The starting design was a 78-residue minibinder that lay against a strand-rich patch of its target, a restriction endonuclease type IV Mrr domain-containing protein from Oomycota.

Target: MLGTLRTNREKGLAFEQQVVRLMQTLNCELQATQQSRDGGIDHQGFWTLPDLEVDVVTQCKNESKPVGVHYVREFHGVLSFFPRTTMGLFASASGYSLYAQRFFLRMTHPAILCTVDTKSGRLTSFLLNDRAQTLLPKLTVGSLFVNQEHALALTYGDKILG

Starting design: SLLATAVLLLFKKLFSKYPDESFLIIPTKGNSEIQLYFDYKKKELYVSNNETGKSLIFKYKDKEDALKKLKEMLEKVQ

Predicted structure:
């Protein structure tokens, strides 16, 4: 009963851990950073794929409404301190506003916007900007619908991820 | 091609796992997409490319026939 009620801080930390577990299934190893409360980076790590390894930094938002453009703009500002070979990964529990997505598409740093369903822990969206696709040239993201259920399918070259 | 490889991998994974159908949508450049519909009861494959406006449908005999035809269809809708 009380164990099913969580504070906003606890929900945020649980979501950050859920993102770590999800990304590990895609061969991306993430660790929490000391700057998660203050610096706009929740995790740092690396994504190992068959022919390359990409450094990754993340930010997570577990809010009931779509992530607004100001969050994505702030993330872009943080990413400016990292090499253009480092992938930014933003994870939302509730998707992104249209303005956030428009800004994301014009970002000058490689970035991914994903949405993670907090109940299942599964990806419901996984969007790469042009610079991210350049960094991950063999990545393909598809939407699969079976029995009216939606899932994402990710492949890298000749391998299925996950 | 990368698209063809991804589609064939996913089709191999999905084949015979579901009784009726699967839809697969793969985004391409310029907000376009490839749509694939696999009808396992009728043994039909449908492929459309909304960038080119091309679509194809054909019946298949078995899994190997479906894979061969699917590869050809993906080339033809480009």
């Amino acid at each position: 009963m009380l164990g099913t009620l969580r504070t906003n801080r606890e929900k945020g930390l649980a979501f950050e851990q859920q993102v770590v577990r999800l990304m590990q299934t895609l061969n991306c190893e993430l660790q929490a950073t000391q700057q998660s409360r203050d610096g706009g980076i929740d995790h740092q790590g690396f994504w190992t794929l068959p022919d390359l390894e990409v450094d990754v930094v993340t930010q997570c938002k577990n809010e009931s409404k779509p992530v607004g453009v100001h969050y994505v703009r702030e993330f872009h500002g943080v990413l400016s301190f990292f090499p253009r070979t480092t992938m930014g990964l933003f994870a939302s529990a509730s998707g992104y506003s249209l303005y956030a997505q428009r800004f994301f598409l014009r970002m000058t740093h490689p970035a991914i916007l994903c949405t993670v369903d907090t109940k299942s822990g599964r990806l419901t969206s996984f969007l790469l900007n042009d610079r991210a696709q350049t960094l991950l040239p063999k990545l393909t993201v598809g939407s699969l619908f079976v029995n009216q259920e939606h899932a994402l399918a990710l492949t890298y070259g000749d391998k299925i991820l996950g | 091609s990368l698209l063809a490889t991804a589609v064939l991998l996913l089709f191999k994974k999905l084949f015979s796992k579901y009784p009726d159908e699967s839809f697969l949508i793969i985004p391409t450049k310029g907000n376009s997409e490839i749509q694939l519909y696999f009808d396992y009861k009728k043994k039909e494959l449908y492929v459309s490319n909304n960038e080119t406006g091309k679509s194809l449908i054909f019946k298949y005999k078995d899994k190997e026939d479906a894979l061969k035809k699917l590869k050809e269809m993906l080339e033809k809708v480009q």

The binder's first helix covered a surface that included target Thr140, Leu144, Thr155 and Ile160. Alongside it, the binder's first strand paired with a target strand, with backbone hydrogen bonds from Phe23 to target Phe145 and from Ile25 to target Ser143. All structures and outcomes here were computed, and none was confirmed by experiment.

## Trial 1: Leu10, Leu24 and Ile26

The replacements p.Leu10Trp, p.Leu24Phe and p.Ile26Leu came together. Leu10 had touched target Ala153, Thr155 and Ile160, while Leu24 met target Gly142 and Ile26 met target Thr140. The variant ranked far worse than the start. It had no reliable placement, possibly because the aromatic rings crowded the interface, though no single replacement could be blamed.

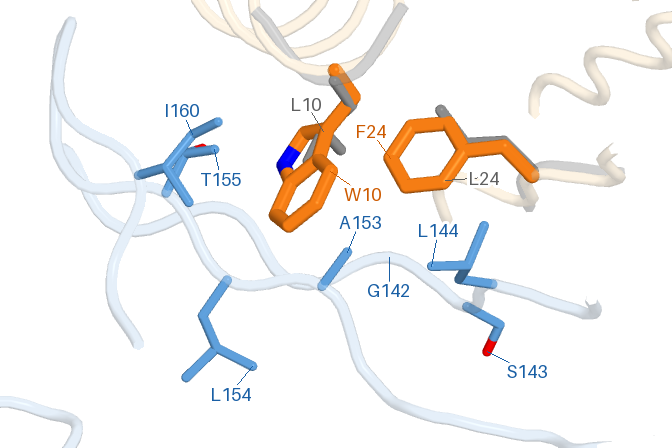
Binder p.Leu10Trp and p.Leu24Phe near target Gly142, Ala153, Thr155 and Ile160, with old side chains gray, new ones orange and target residues blue. Dashes in these pictures mark polar contacts in a single prediction; some don't hold up in repeat predictions, and the text doesn't count them.

## Trial 2: Met73

In the second helix, p.Met73Ala shortened a residue with no stable target contact. It underperformed in silico. Alanine made no lasting contact either, so the cost may have lain in the binder's own packing.

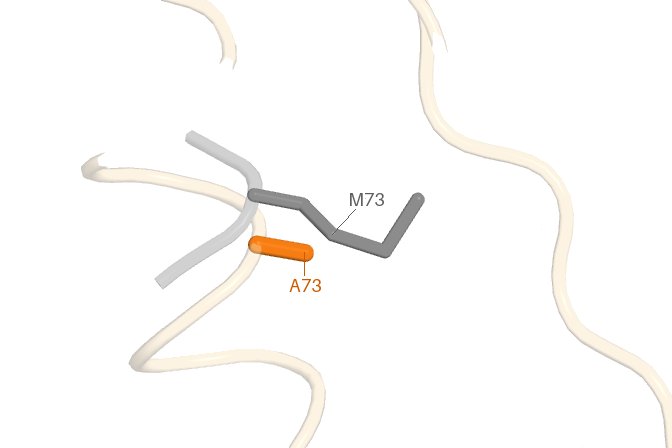
Binder p.Met73Ala, with no target residue close enough to draw.

## Trial 3: Phe23

With p.Phe23Tyr, a hydroxyl was added to the strand residue that rested against target Phe145 and paired with its backbone. This ranked worse. Tyrosine kept both interactions, but binder Leu10 lost target Ile160, hinting at a small shift in seating.

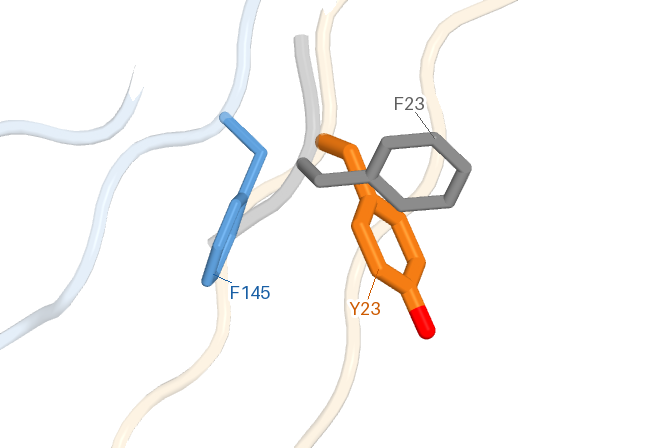
Binder p.Phe23Tyr beside target Phe145.

## Trial 4: Leu9

The replacement p.Leu9Gln altered a first-helix residue lying across target Asp158, Lys159 and Ile160. It was expected to reduce affinity greatly. No dependable complex emerged, suggesting that this loop, despite its charges, offered mainly nonpolar surface to position 9.

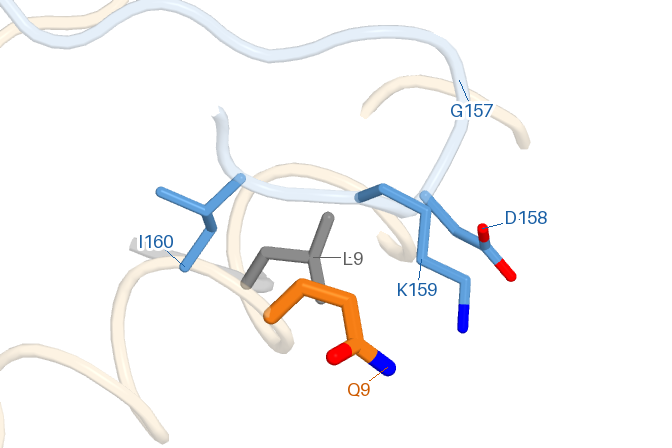
Binder p.Leu9Gln near target Asp158, Lys159 and Ile160.

## Trial 5: Ile25

Binder Ile25, changed by p.Ile25Met, had paired with the backbone of target Ser143 and leaned on target Phe145. The result ranked far worse. Methionine kept those interactions and added packing against target Ser143, so the contacts did not explain the drop. Perhaps the strand preferred a beta-branched residue.

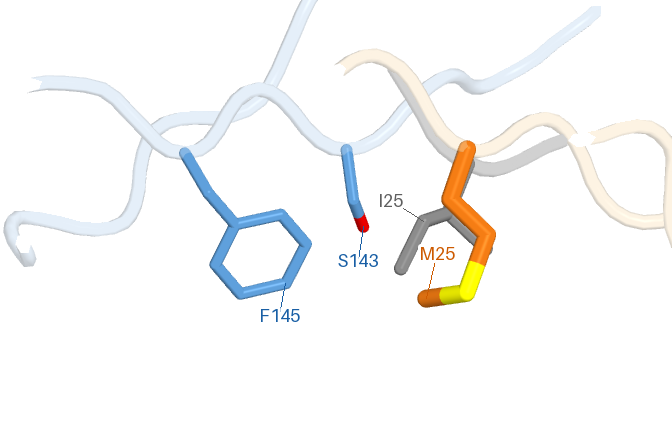
Binder p.Ile25Met beside target Ser143 and Phe145.

## Trial 6: Ser22

In the loop before the first strand, p.Ser22Phe enlarged a residue that only grazed target Leu144, Phe145 and Val146. The ranking was essentially unchanged. The ring settled against target Leu144, apparently with little net benefit, and serine was retained.

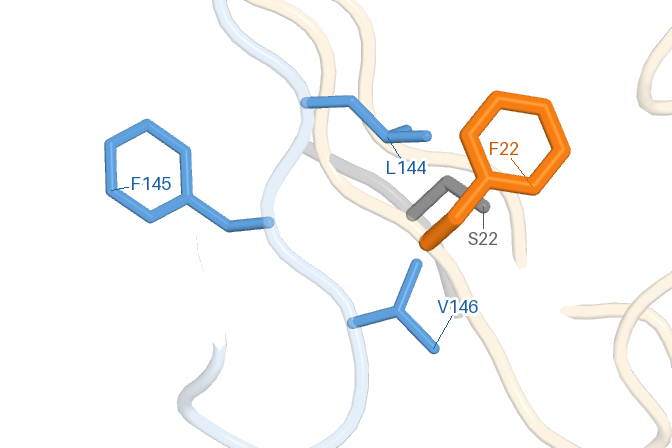
Binder p.Ser22Phe near target Leu144, Phe145 and Val146.

## Trial 7: Ala6, Leu9 and Leu24

This trial combined p.Ala6Leu, p.Leu9Met and p.Leu24Met. Ala6 had sat against target Thr140 and Thr155, Leu9 against target Asp158 through Ile160, and Leu24 against target Gly142. The combination underperformed severely in silico and could not be placed with confidence. Leucine may have overfilled the space at position 6, but that replacement was never isolated.

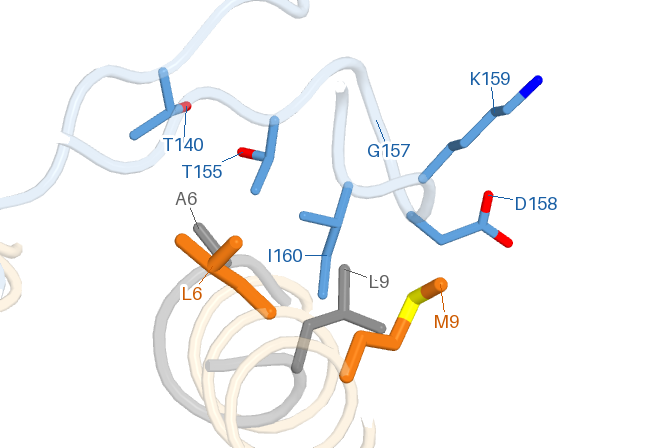
Binder p.Leu9Met and p.Ala6Leu near target Thr140, Thr155, Asp158 and Ile160.

## Trial 8: Leu14

The replacement p.Leu14Val shortened the first helix's contact with target Leu144. It ranked far worse. Valine still reached that residue, but binder Leu10 lost target Ile160. A shorter side chain, less suited to a helix, probably disturbed how the helix sat.

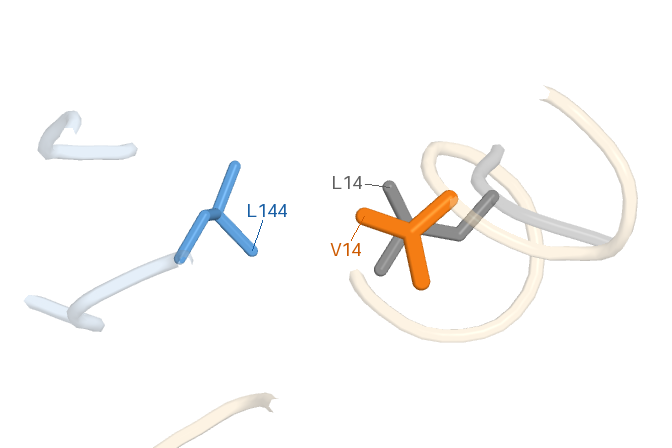
Binder p.Leu14Val beside target Leu144.

## Trial 9: Leu9, Tyr18 and Leu24

Here p.Leu9Gln, p.Tyr18Leu and p.Leu24Met changed residues that had touched, respectively, target Asp158 through Ile160, Val146 and Gly142. A large reduction in affinity was expected. No convincing pose remained. The glutamine had done as much alone, leaving the other two replacements hard to judge.

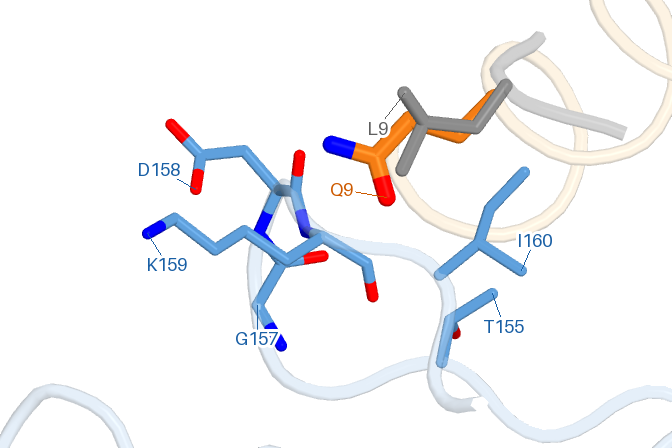
Binder p.Leu9Gln, laid onto the earlier design's pose, near target Asp158, Lys159 and Ile160.

## Trial 10: Leu8

In the first helix, p.Leu8Met changed a residue without a persistent target contact. The variant outperformed the start in silico and became the current lead. Methionine did not engage the target either, so the contacts left the gain unexplained.

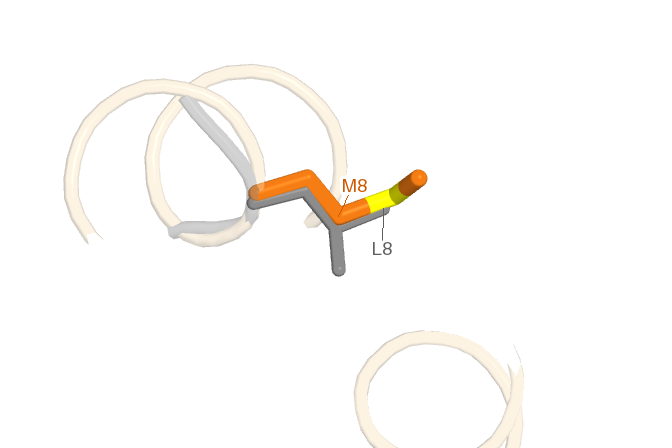
Binder p.Leu8Met, with no target residue near enough to show.

## Trial 11: Glu21

The loop replacement p.Glu21Ser removed a charge from a residue that just brushed target Val146. It ranked far worse than the current lead. Serine brushed the same residue, while binder Ile26 lost target Thr140, suggesting an indirect effect on the adjoining strand.

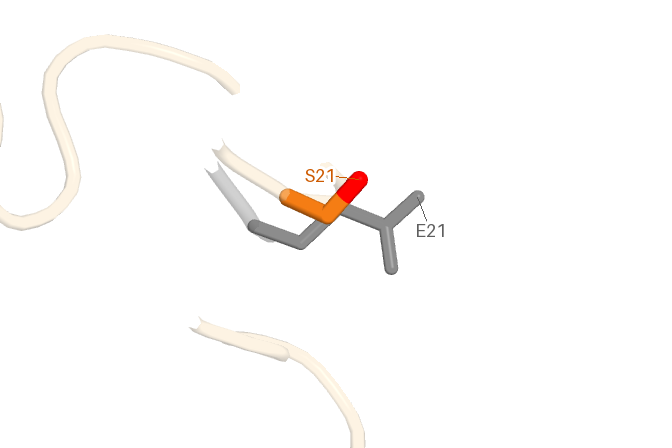
Binder p.Glu21Ser, with no target residue within drawing range.

## Trial 12: Leu10

With p.Leu10Val, the helix residue nestled against target Ala153, Thr155 and Ile160 became smaller and beta-branched. This was expected to reduce affinity sharply. The binder's placement became uncertain, consistent with a site that needed leucine's shape as well as its hydrophobicity.

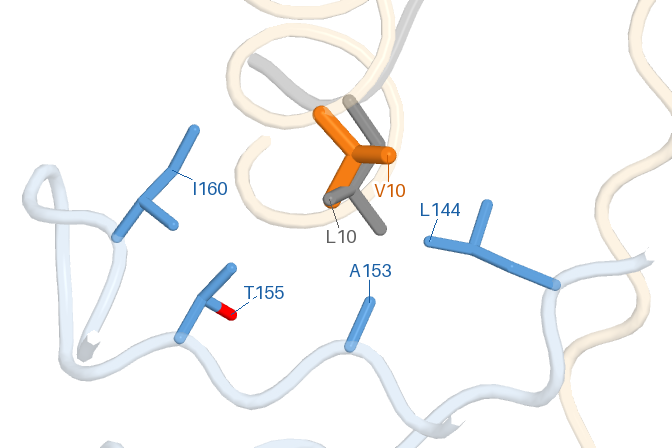
Binder p.Leu10Val among target Leu144, Ala153, Thr155 and Ile160.

## Trial 13: Glu44

On the third strand, p.Glu44Thr altered a residue with no regular target partner. It underperformed heavily in silico. Threonine had no partner either, yet binder Ile26 lost target Thr140, so the effect may have travelled through the binder's sheet.

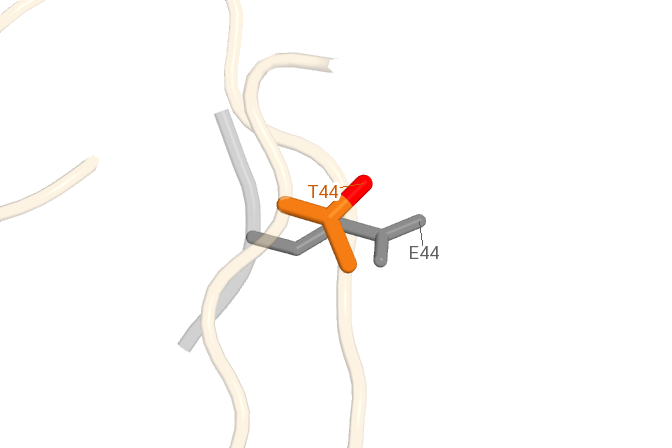
Binder p.Glu44Thr, with no target residue close enough to appear.

## Trial 14: Leu10, Tyr18 and Ile26

The replacements were p.Leu10Arg, p.Tyr18Asn and p.Ile26Met. Leu10 had contacted target Ala153, Thr155 and Ile160, with Tyr18 on target Val146 and Ile26 on target Thr140. The variant ranked far worse and lacked a well-defined pose. Burying a charge at position 10 was a plausible cause, though inseparable from the other changes.

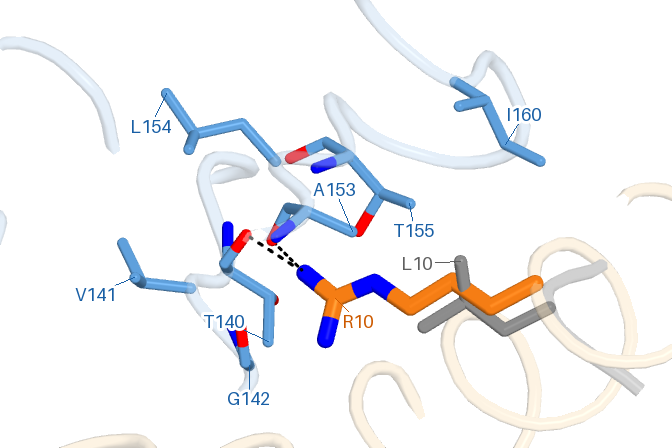
Binder p.Leu10Arg near target Thr140, Ala153, Thr155 and Ile160.

## Trial 15: Leu14

The replacement p.Leu14Met lengthened the side chain facing target Leu144. It ranked about level with the current lead and was not kept. Methionine reached target Leu144 and Val146, binder Pro19 met target Val146, and the backbones of binder Asp20 and Glu21 hydrogen-bonded to target Asn147. However, binder Tyr18 lost target Val146 and binder Ile25 lost target Phe145, so gains and losses may have cancelled.

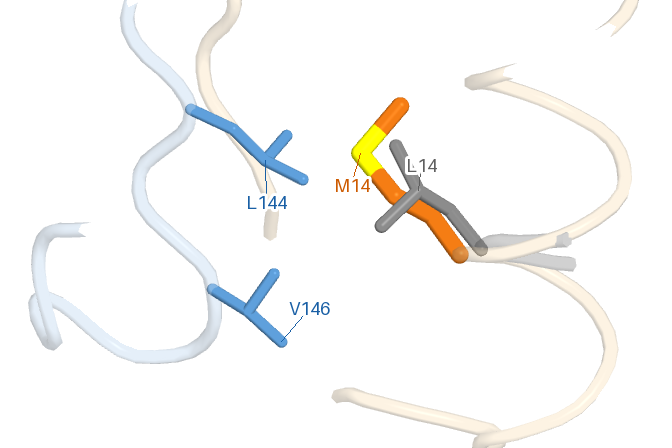
Binder p.Leu14Met beside target Leu144 and Val146.

## Trial 16: Leu10

With p.Leu10Ala, the side chain against target Ala153, Thr155 and Ile160 was cut to a methyl group. The design ranked far worse and could not be reliably positioned. Since alanine suits helices, lost packing seemed the likeliest cause.

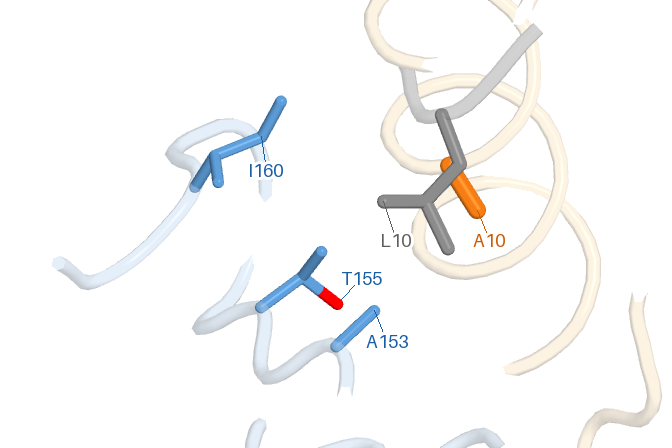
Binder p.Leu10Ala, laid onto the earlier design's pose, near target Ala153, Thr155 and Ile160.

## Trial 17: Leu2

At the start of the first helix, p.Leu2Ile reshaped a residue resting on target Lys138. It was expected to enhance affinity, and it joined Met8 in the current lead. Isoleucine kept the same partner, so the contacts gave no clear reason for the gain.

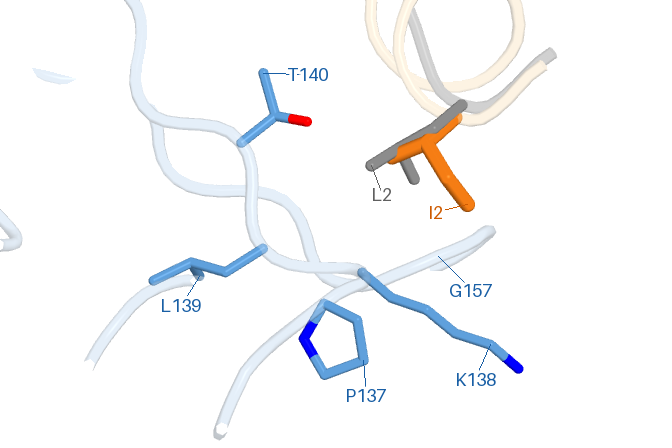
Binder p.Leu2Ile near target Pro137, Lys138 and Thr140.

## Trial 18: Ile2, Leu24 and Lys29

This trial brought together p.Ile2Val, p.Leu24Glu and p.Lys29Asn. Ile2 had touched target Lys138, Leu24 by now lay against target Gly142 and Leu144, and Lys29 had no consistent partner. The variant greatly outperformed the current lead in silico, and all three replacements were carried forward.

Val2 reached target Lys138 and Thr140, and Asn29 hydrogen-bonded to the backbone of target Pro137 and Leu139. Glu24 took over from Phe23 in pairing with and packing against target Phe145, while the backbone bond to target Ser143 passed from Ile25 to Ile26. Binder Leu3, Leu10 and Phe23 gained contacts with target Thr140, Leu144 and Val146, respectively.

The strand thus appeared to have slipped by one residue. Because side chains alternate faces along a strand, that shift could have turned the glutamate away from the site leucine had occupied. The gain could not be assigned to any one replacement.

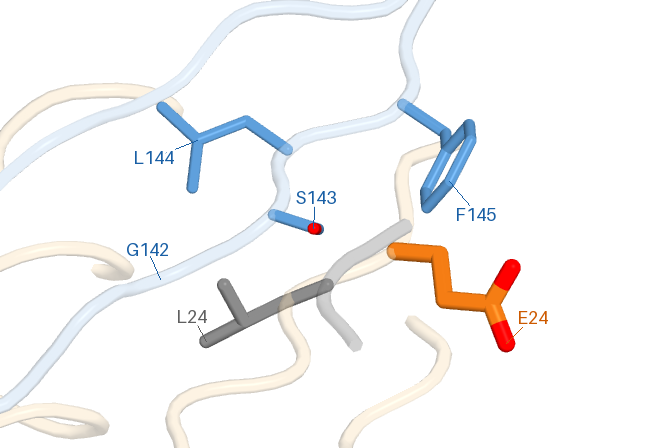
Binder p.Leu24Glu beside target Gly142, Ser143, Leu144 and Phe145.

## Trial 19: Thr28, Asn29 and Gly30

Around the end of the first strand came p.Thr28Leu, p.Asn29Ser and p.Gly30Ser. Thr28 had hydrogen-bonded to the backbone of target Val141 through both its backbone and its hydroxyl. Asn29 had bonded to target Pro137 and Leu139, and Gly30 to target Gln133. The variant ranked far worse. Leu28 kept the backbone pairing and lay against target Val141, but neither serine held a contact, and binder Val2 lost target Thr140. The added packing probably could not repay the missing hydrogen bonds.

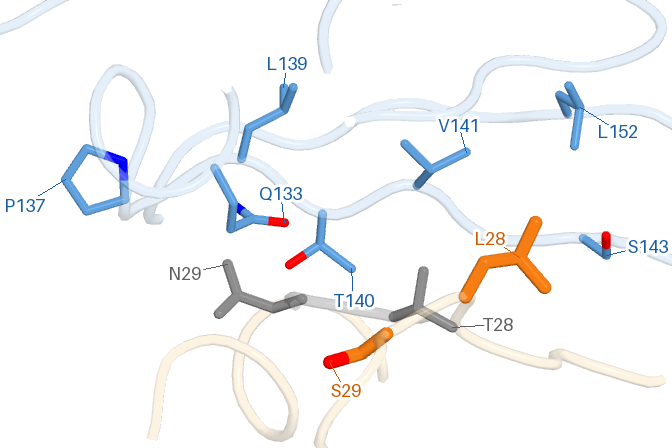
Binder p.Thr28Leu and p.Asn29Ser near target Gln133, Pro137, Leu139 and Val141.

## What the target wanted

The best design overall came from trial 18. It ranked far better than the start and had a confidently predicted interface, carrying p.Leu2Val, p.Leu8Met, p.Leu24Glu and p.Lys29Asn.

Final design: SVLATAVMLLFKKLFSKYPDESFEIIPTNGNSEIQLYFDYKKKELYVSNNETGKSLIFKYKDKEDALKKLKEMLEKVQ

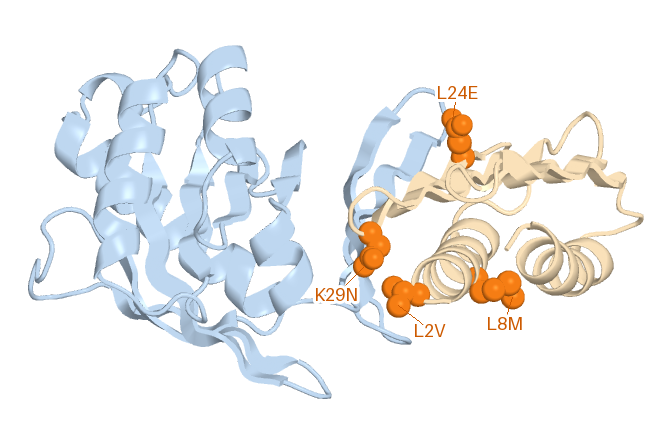
The final complex, with the target pale blue, the binder pale orange and side chains that differ from the start as orange spheres.

The predictions favored a closely fitted, largely nonpolar helix face. Binder Leu9 lay across target Asp158 through Ile160, and binder Leu10 sat against target Leu144, Thr155 and Ile160. Leucine or methionine served at position 14, and the best design placed compact Val2 and Ala6 over target Thr140.

They also favored a strand paired through binder positions 24, 26 and 28 with target Phe145, Ser143 and Val141. At its end, the polar side chains of Thr28 and Asn29 bonded to the target backbone, although support for this arrangement came only from combined replacements.

The predictions disfavored glutamine at position 9, smaller residues at 10, valine at 14, and the combinations that put bulk at 6 or bulk or charge at 10. In the earlier strand register, they also disfavored tyrosine at 23 and methionine at 25. Binder Glu21, Glu44 and Met73 appeared worth preserving, even though they had little or no contact with the target.